A single tryptophan gives this site its character: a large, flat aromatic side chain on a target strand, sharing the surface with methionine-bearing helices and with loops that carry both acidic and basic residues. The target is the DUF2288 domain-containing protein from Gammaproteobacteria, and the binder is a nanobody, a small single-domain antibody fragment that reaches its target mainly through three loops, CDR1, CDR2 and CDR3.

Target sequence: MDEDNLPLETRLNTETGRITWGELERHFARGVVVRVQPELDLVEVAAAFVRDDEPAVMAWMTARQVWRASAEDARDWHDRDPALWAVVAAPWVLVQEPASAPSA
Starting binder sequence: QVQLQESGGGLVQAGGSLRLSCAASGSISSFFYMDWDRQAPGKQRELVATIFSDGSTYYADSVKGRFTISRDNAKNTVYLQMNSLKPEDTAVYYCNADPFRLSRPSEDYWGQGTQVTVSS

Predicted structure:
Amino acid sequence: MDEDNLPLETRLNTETGRITWGELERHFARGVVVRVQPELDLVEVAAAFVRDDEPAVMAWMTARQVWRASAEDARDWHDRDPALWAVVAAPWVLVQEPASAPSA
Amino acid sequence: QVQLQESGGGLVQAGGSLRLSCAASGSISSFFYMDWDRQAPGKQRELVATIFSDGSTYYADSVKGRFTISRDNAKNTVYLQMNSLKPEDTAVYYCNADPFRLSRPSEDYWGQGTQVTVSS
Repeated sequence: MDEDNLPLETRLNTETGRITWGELERHFARGVVVRVQPELDLVEVAAAFVRDDEPAVMAWMTARQVWRASAEDARDWHDRDPALWAVVAAPWVLVQEPASAPSA
Repeated sequence: QVQLQESGGGLVQAGGSLRLSCAASGSISSFFYMDWDRQAPGKQRELVATIFSDGSTYYADSVKGRFTISRDNAKNTVYLQMNSLKPEDTAVYYCNADPFRLSRPSEDYWGQGTQVTVSS
């Protein structure tokens, strides 16, 4: 497959990165942070956002696996400063705390 | 612009029931979900219950089996039926409505809150 036309999921995977609460805070203040539970594939969720796949997102939200980050989430991140992964599905910043972190 | 107005709060003895209403000035079917949150004195605001546009619901563990969220699209109103109330349920209850659009920024809307006080 030519590199000129990367599939969406591949592109999102290469754009996924670590973020600290200090970097995330400005996006939270704008209301654009979405929390994703560790059992989901962050790239798959981001792809659903990019594709405007409302049924998939609604199903995840109903199961409480995806939600717009709350003040409680922000306080938790501020107090613990955990390792977080993030990917942008503009305008949203999707954020996931891994269930089991490898050694830092 | 949508306005939300809560009503139905008040003073009730433990074990009693209340029904909260959240009336919207526009169609509630345009929101991806609507929530009830609560905030007790000295505590953080917490999610109580959610109803999604397809009718699916979510409840916080602390209220499961006691509270029921519902809606009436014709009246543009969301309800919270609260049974078996406990003093721990004492809080200001807020209604929130969120269009939550995946492809563009959206703002959610909040009511001003209604006080629920549960006496022992």

Residues are numbered sequentially along each chain as shown. The structures and binding outcomes here are all computed estimates based on predicted interfaces; nothing has been measured, and whether any of these designs really binds is unknown.

The tryptophan is target Trp92. In the starting model, binder Phe100 in CDR3 lies against it, along with target Val34, Phe49, Met61 and Arg68. Binder Arg101 and Leu102 each make a backbone hydrogen bond to Trp92, and the Leu102 side chain reaches target Phe49, Asp52, Asp53, Glu54 and Val57. Binder Asp98 forms a salt bridge with target Arg68. From the other loops, binder Phe32 and Phe52 cover the target's methionines. Each candidate below changes one or two residues of the template, the running best design, which at first is the starting binder.

What happens if the leucine in the middle of CDR3 becomes a histidine, p.Leu102His? The candidate is predicted to bind more weakly, so the template stays as it is. Leu102 touches target Phe49 and Val57 amid the acidic Asp52, Asp53 and Glu54, and its backbone bonds to Trp92. With histidine the model finds no placement it can trust. A likely reason is that histidine's polar ring is a poorer partner for Phe49 and Val57 than a greasy leucine.

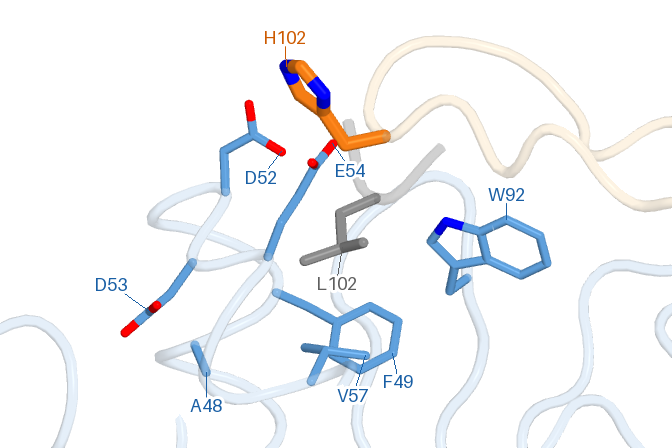
p.Leu102His, with the old side chain in gray, the new one in orange and target residues including Phe49, Val57 and Trp92 in blue. These views use one predicted model apiece and draw its polar contacts as dashes; the text follows the consensus of the predictions, so the two can differ.

Can a different greasy side chain serve at that position while a CDR2 tyrosine turns basic, as in p.Tyr58Lys/p.Leu102Ile? The predicted effect is negative, and the template is kept. Tyr58 rests on target Arg64, while Leu102 has the contacts already described; neither new residue gets a reliable position. Lysine would bring a positive charge towards the positive Arg64, which may hurt, but the two swaps come together and their shares cannot be separated.

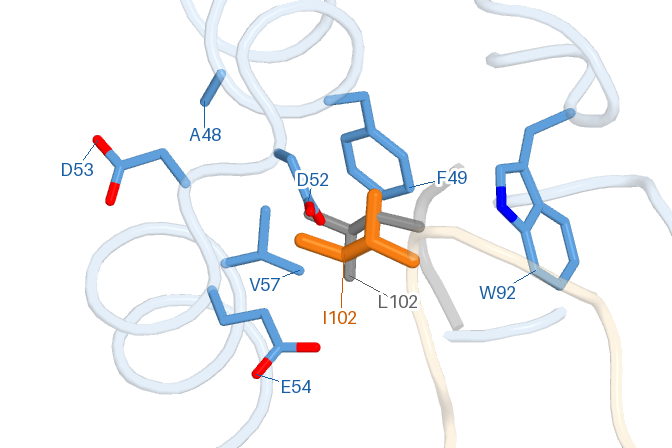
p.Leu102Ile beside target Phe49, Asp52, Asp53, Glu54, Val57 and Trp92.

Would a flexible methionine in CDR1 and a much larger ring in CDR3 suit the site, as in p.Phe32Met/p.Leu102Trp? This candidate, too, is predicted to bind more weakly than the unchanged template. Phe32 lies over target Glu54, Val57, Met58 and Met61, and after the swaps the model commits to no arrangement for either residue. Tryptophan may simply be too bulky for the space leucine fills, though the loss of the Phe32 ring could matter as much.

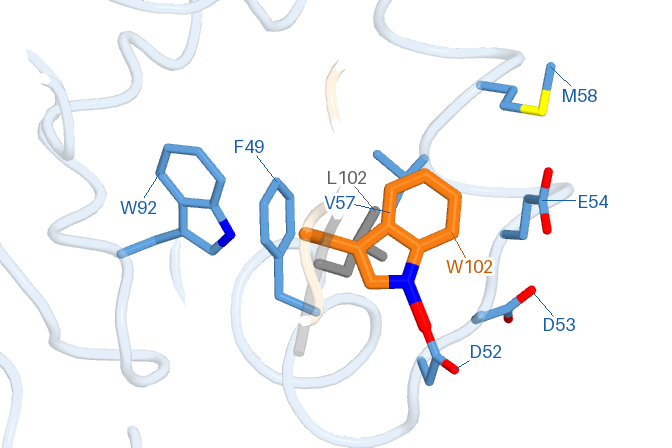
p.Leu102Trp near target Phe49, Val57, Met58 and Trp92.

What if the CDR2 tyrosine loses its hydroxyl and the CDR3 aspartate becomes a tyrosine, p.Tyr58Phe/p.Asp98Tyr? Predicted binding weakens again, and the template does not change. Tyr58 sits against target Arg64, and Asp98 is the salt-bridge partner of target Arg68. No dependable pose follows. Tyrosine has no negative charge to offer Arg68, which plausibly costs the most here, although the pair does not prove it.

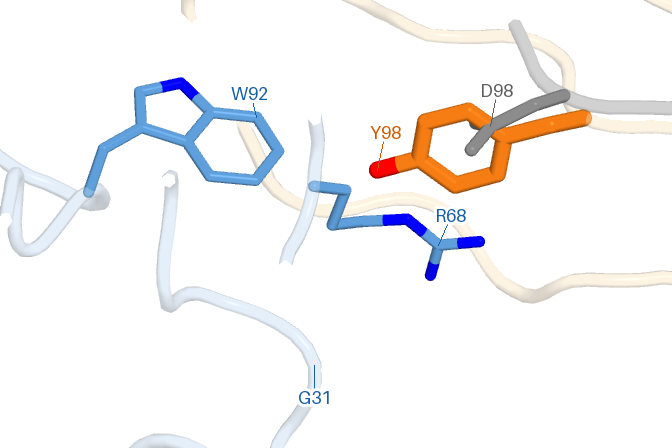
p.Asp98Tyr beside target Gly31, Arg68 and Trp92.

Does the CDR2 phenylalanine need to be greasy, or will p.Phe52Gln do? The predicted effect is negative, and the template carries on unaltered. Phe52 covers target Met58, Met61 and Thr62; as glutamine, the residue has no trustworthy position. The natural inference is that a polar amide is a weak substitute for an aromatic ring against two methionines.

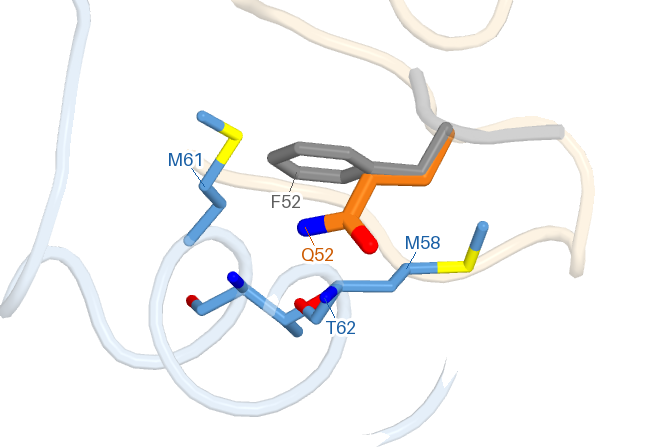
p.Phe52Gln over target Met58, Met61 and Thr62.

Late in CDR3, does it matter which basic residue is present, as in p.Arg104Lys? This candidate is predicted to bind much more tightly, and it becomes the new template. Yet position 104 itself hardly changes: arginine and lysine alike only graze target Pro91 and Trp92. Elsewhere, binder Leu47 now meets target Arg64 and the backbone of binder Ser106 hydrogen-bonds to target Arg68, while binder Gln44 loses its contact with target Arg75. The positive charge is kept, so charge does not explain the gain, and the contacts at 104 do not either.

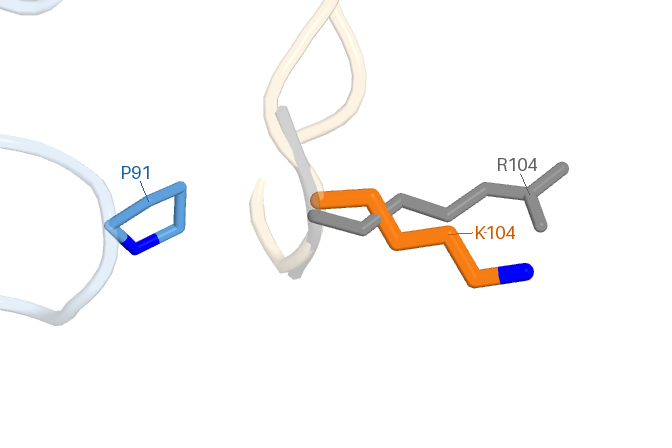
p.Arg104Lys next to target Pro91.

Next door, what does a longer, more flexible side chain do in place of proline, p.Pro105Leu? It is predicted to bind more weakly than the lysine-bearing template, which therefore stays. Pro105 touches only target Pro91, whereas Leu105 reaches Val32, Pro91 and Trp92. Against that, binder Phe100 no longer touches target Arg68, and the side-chain hydrogen bond from binder Ser106 to Arg68 disappears. The losses around Arg68 may outweigh the extra greasy contact.

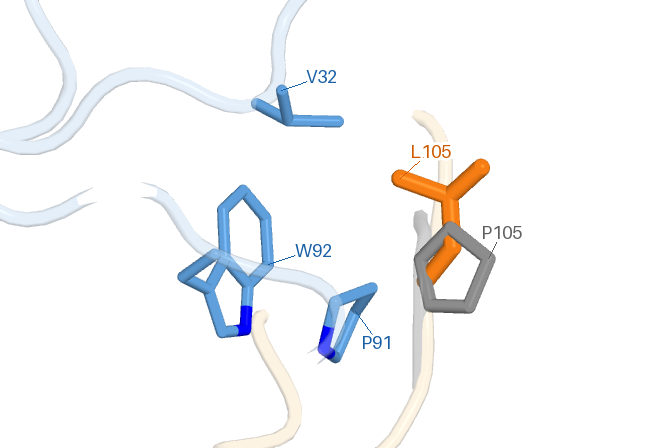
p.Pro105Leu with target Val32, Pro91 and Trp92.

Back at the central CDR3 leucine, can a rigid residue take over, p.Leu102Pro? Predicted binding is weaker, and the template is retained. Here the model moves the binder to a different place: Pro102 lies against target Gly17, Ala86, Val87 and Val88, away from the Phe49 and Val57 surface and without the backbone bond to Trp92. Proline is shorter than leucine and stiffens the chain, which may be why the original arrangement is not kept.

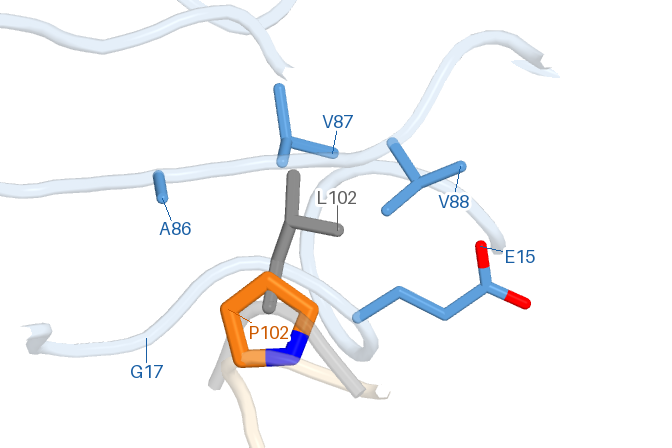
p.Leu102Pro in its new pose, with the old binder laid onto it and target Glu15, Gly17, Ala86, Val87 and Val88 shown.

Is any greasy side chain enough in CDR1, for example p.Phe32Ile? No: the candidate is predicted to bind far more weakly, and the template holds. Phe32 spreads over target Glu54, Val57, Met58 and Met61, and isoleucine leaves the model without a settled answer. Isoleucine is greasy but has no aromatic ring, so the ring itself, or its breadth, is probably what these residues favor.

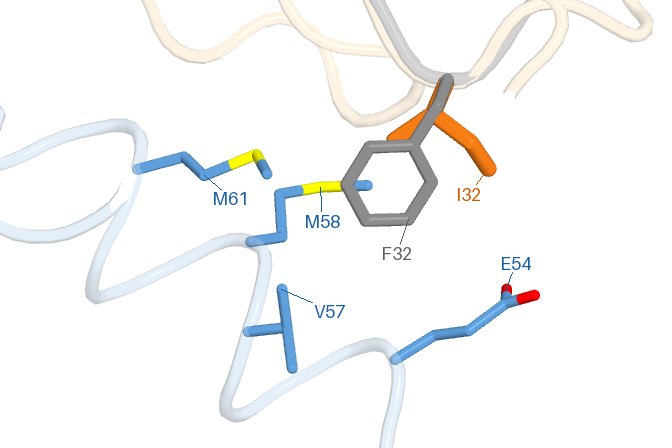
p.Phe32Ile over target Glu54, Val57, Met58 and Met61.

What if a CDR2 serine is trimmed away while a CDR3 serine grows long and basic, p.Ser56Gly/p.Ser106Arg? The predicted effect is strongly negative, and the template is not replaced. Ser56 makes only light contact with target Thr62, but Ser106 hydrogen-bonds to target Arg68 through both backbone and side chain. Neither replacement is placed with confidence. An arginine facing Arg68 would set two positive charges against each other, a likely problem, though the glycine may contribute.

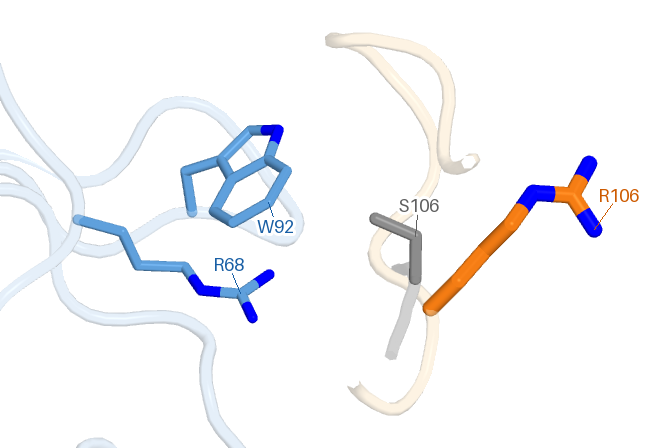
p.Ser106Arg near target Arg68 and Trp92.

Can the CDR2 ring stay if it gains a hydroxyl and its serine neighbor is trimmed, p.Phe52Tyr/p.Ser56Gly? This candidate is predicted to bind much more weakly; the template remains. Phe52 covers target Met58, Met61 and Thr62, with Ser56 lightly touching Thr62, and no convincing pose survives the swaps. Tyrosine keeps the aromatic ring, so a polar group near the methionines may be unwelcome, but the added flexibility of glycine is just as open an explanation.

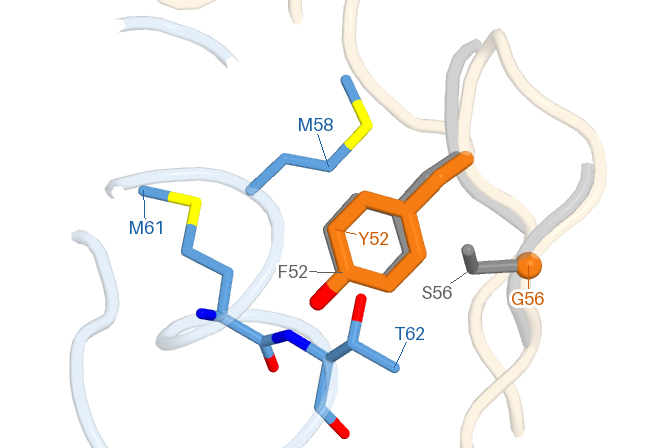
p.Phe52Tyr/p.Ser56Gly with target Met58, Met61 and Thr62.

And if the same serine becomes acidic while another CDR2 serine turns to glycine, p.Ser53Gly/p.Ser56Glu? Predicted binding drops sharply, leaving the template in place. Before the swaps, Ser53 brushes target Met58 and Ser56 brushes Thr62; afterwards neither position can be modelled with assurance. Such light contacts do not explain so large a loss. Glutamate is bigger and charged, which may disturb the loop, but the pair leaves the cause unsettled.

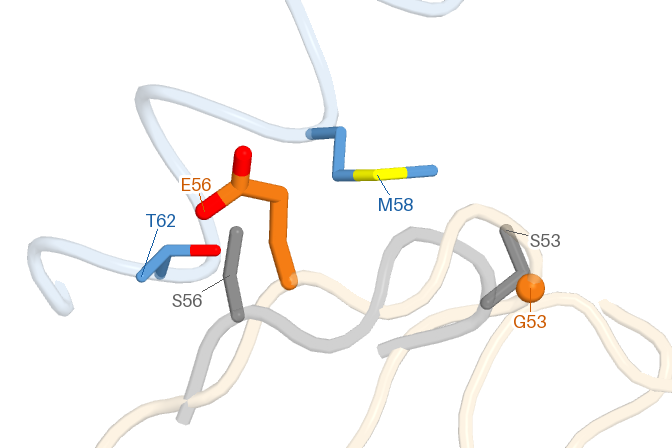
p.Ser53Gly/p.Ser56Glu beside target Met58 and Thr62.

What follows from a large ring in CDR1 together with a return to arginine late in CDR3, p.Ser29Phe/p.Lys104Arg? The predicted effect is strongly negative, and the template keeps its lysine. Ser29 has no steady contact with the target, and Lys104 only skims Pro91 and Trp92; the new pair yields no firm pose. The result agrees with the earlier preference for lysine over arginine, but the bulky phenylalanine could equally be responsible.

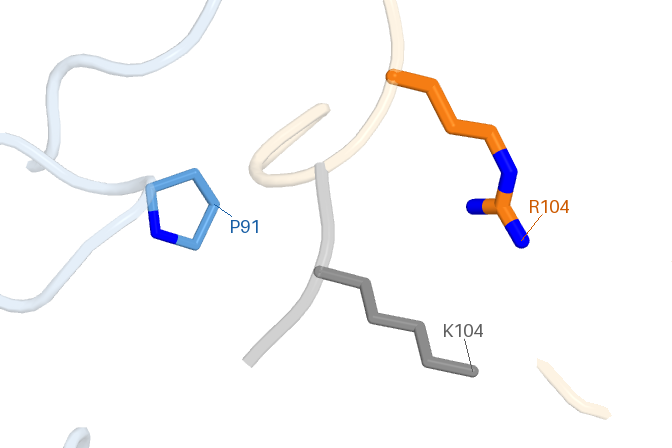
p.Lys104Arg next to target Pro91.

Does leucine at 105 fare differently when a CDR2 aspartate gives up its charge, p.Asp54Asn/p.Pro105Leu? It does: the pair is predicted to bind much more tightly, and this candidate becomes the template. Asn54 stays against target Met58, as Asp54 did, and Leu105 now meets Val32 and Trp92 where Pro105 met Pro91. Binder Gln44 regains target Arg75; the Ser106 side-chain bond to Arg68 is lost, but its backbone bond remains. Since leucine alone did worse, asparagine appears to make the difference in its company, perhaps because a neutral side chain sits more easily beside a methionine. Asparagine alone is untested.

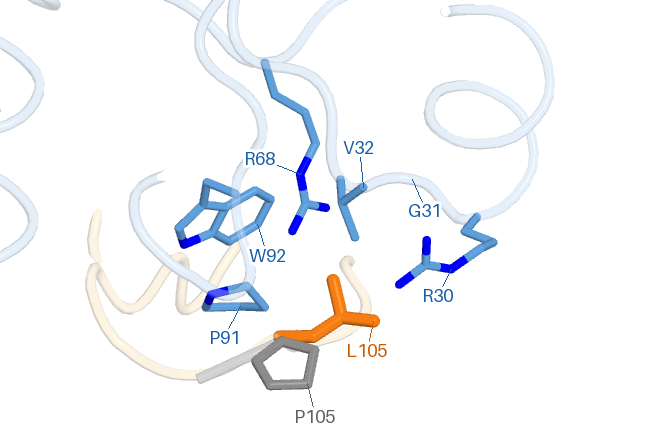
p.Pro105Leu with target Arg30, Val32, Arg68, Pro91 and Trp92.

How much of the central CDR3 leucine is needed, if p.Leu102Ala keeps only a stub? A good deal, it seems: the candidate is predicted to bind far more weakly, and the template stands. Leu102 still spans target Phe49, Asp52, Asp53, Glu54 and Val57 in the template, with its backbone bonded to Trp92. Alanine gives no reliable pose. It is greasy but small, so it probably leaves much of that surface uncovered.

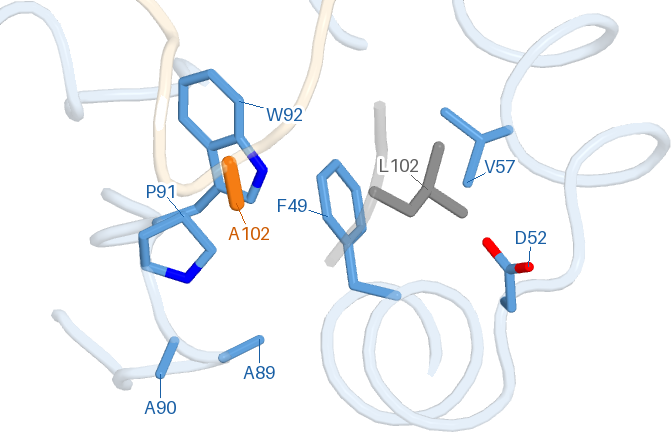
p.Leu102Ala near target Phe49, Asp52, Val57 and Trp92.

With acidic residues so close, would a positive charge do better there, alongside a slimmer neighbor, p.Leu102Lys/p.Ser106Ala? The prediction is much weaker binding, so the template is left alone. Leu102 faces target Asp52, Asp53 and Glu54 as well as Phe49 and Val57, and Ser106 bonds to Arg68 through its backbone. The model is unsure where either new residue goes. Attraction to the acids evidently does not rescue this pair, perhaps because lysine's charge suits Phe49 and Val57 badly; the share owed to alanine is unknown.

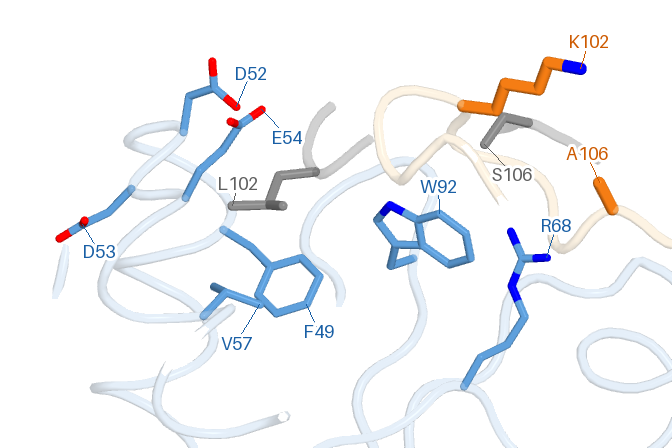
p.Leu102Lys/p.Ser106Ala with target Phe49, Asp52, Asp53, Glu54, Val57, Arg68 and Trp92.

Finally, what if CDR2 gains a very large ring and the CDR3 leucine turns polar, p.Asn54Trp/p.Leu105Asn? Predicted binding is far weaker, and the template is unchanged. Asn54 sits on target Met58, and Leu105 on Val32 and Trp92; the new pair has no dependable placement. Asparagine is less greasy than leucine against Val32 and Trp92, and tryptophan may crowd Met58, but either could be the main fault.

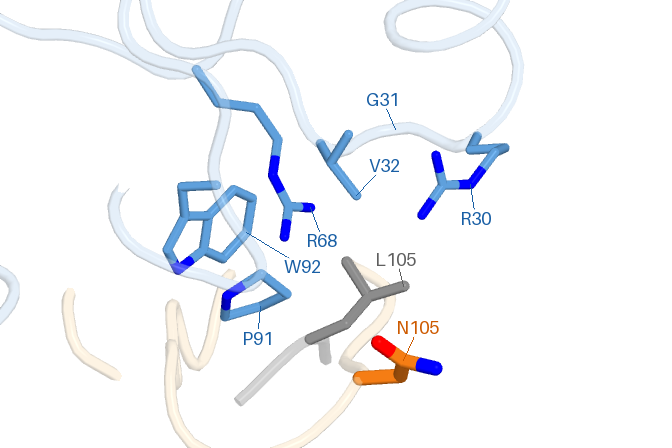
p.Leu105Asn near target Val32, Arg68, Pro91 and Trp92.

The best design overall is thus the template carrying p.Asp54Asn/p.Arg104Lys/p.Pro105Leu, predicted to bind much more tightly than the starting binder, with an interface that is modelled with only moderate confidence.

Final binder sequence: QVQLQESGGGLVQAGGSLRLSCAASGSISSFFYMDWDRQAPGKQRELVATIFSNGSTYYADSVKGRFTISRDNAKNTVYLQMNSLKPEDTAVYYCNADPFRLSKLSEDYWGQGTQVTVSS

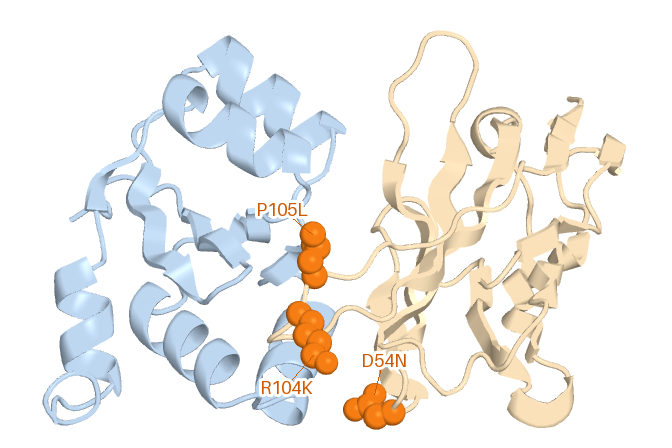
The whole final complex, with the target in pale blue, the binder in pale orange and the side chains changed from the start, at 54, 104 and 105, as orange spheres.

What does this target want from a binder? The predictions favor a greasy core with well-placed polar contacts around it. At binder position 102, they favor leucine: histidine, proline and alanine each fail alone, and isoleucine, tryptophan and lysine fail in pairs. It needs enough greasy bulk to cover target Phe49 and Val57, and nearby acids are no reason to put a charge there. At 32 and 52, phenylalanine is the safest choice over the methionines. Isoleucine at 32 and glutamine at 52 each lose out alone, while the cases against methionine at 32 and tyrosine at 52 are less certain because other swaps came with them.

Around target Arg68, the predictions favor keeping Asp98 for its salt bridge and a small serine at 106, though the alternatives there were tried only in pairs. Phe100, against Trp92, is untested and worth preserving. At 104, lysine is favored over arginine for reasons the contacts do not show. At 105, leucine looks useful against Val32 and Trp92 when asparagine is at 54, but not when aspartate is. In CDR2, keeping Ser56 and Tyr58 is the cautious choice, since every candidate that changes either one does worse, always with a second swap. What to avoid, on these predictions, is polar or undersized side chains in the greasy core, and, more tentatively, added positive charge facing Arg64 or Arg68.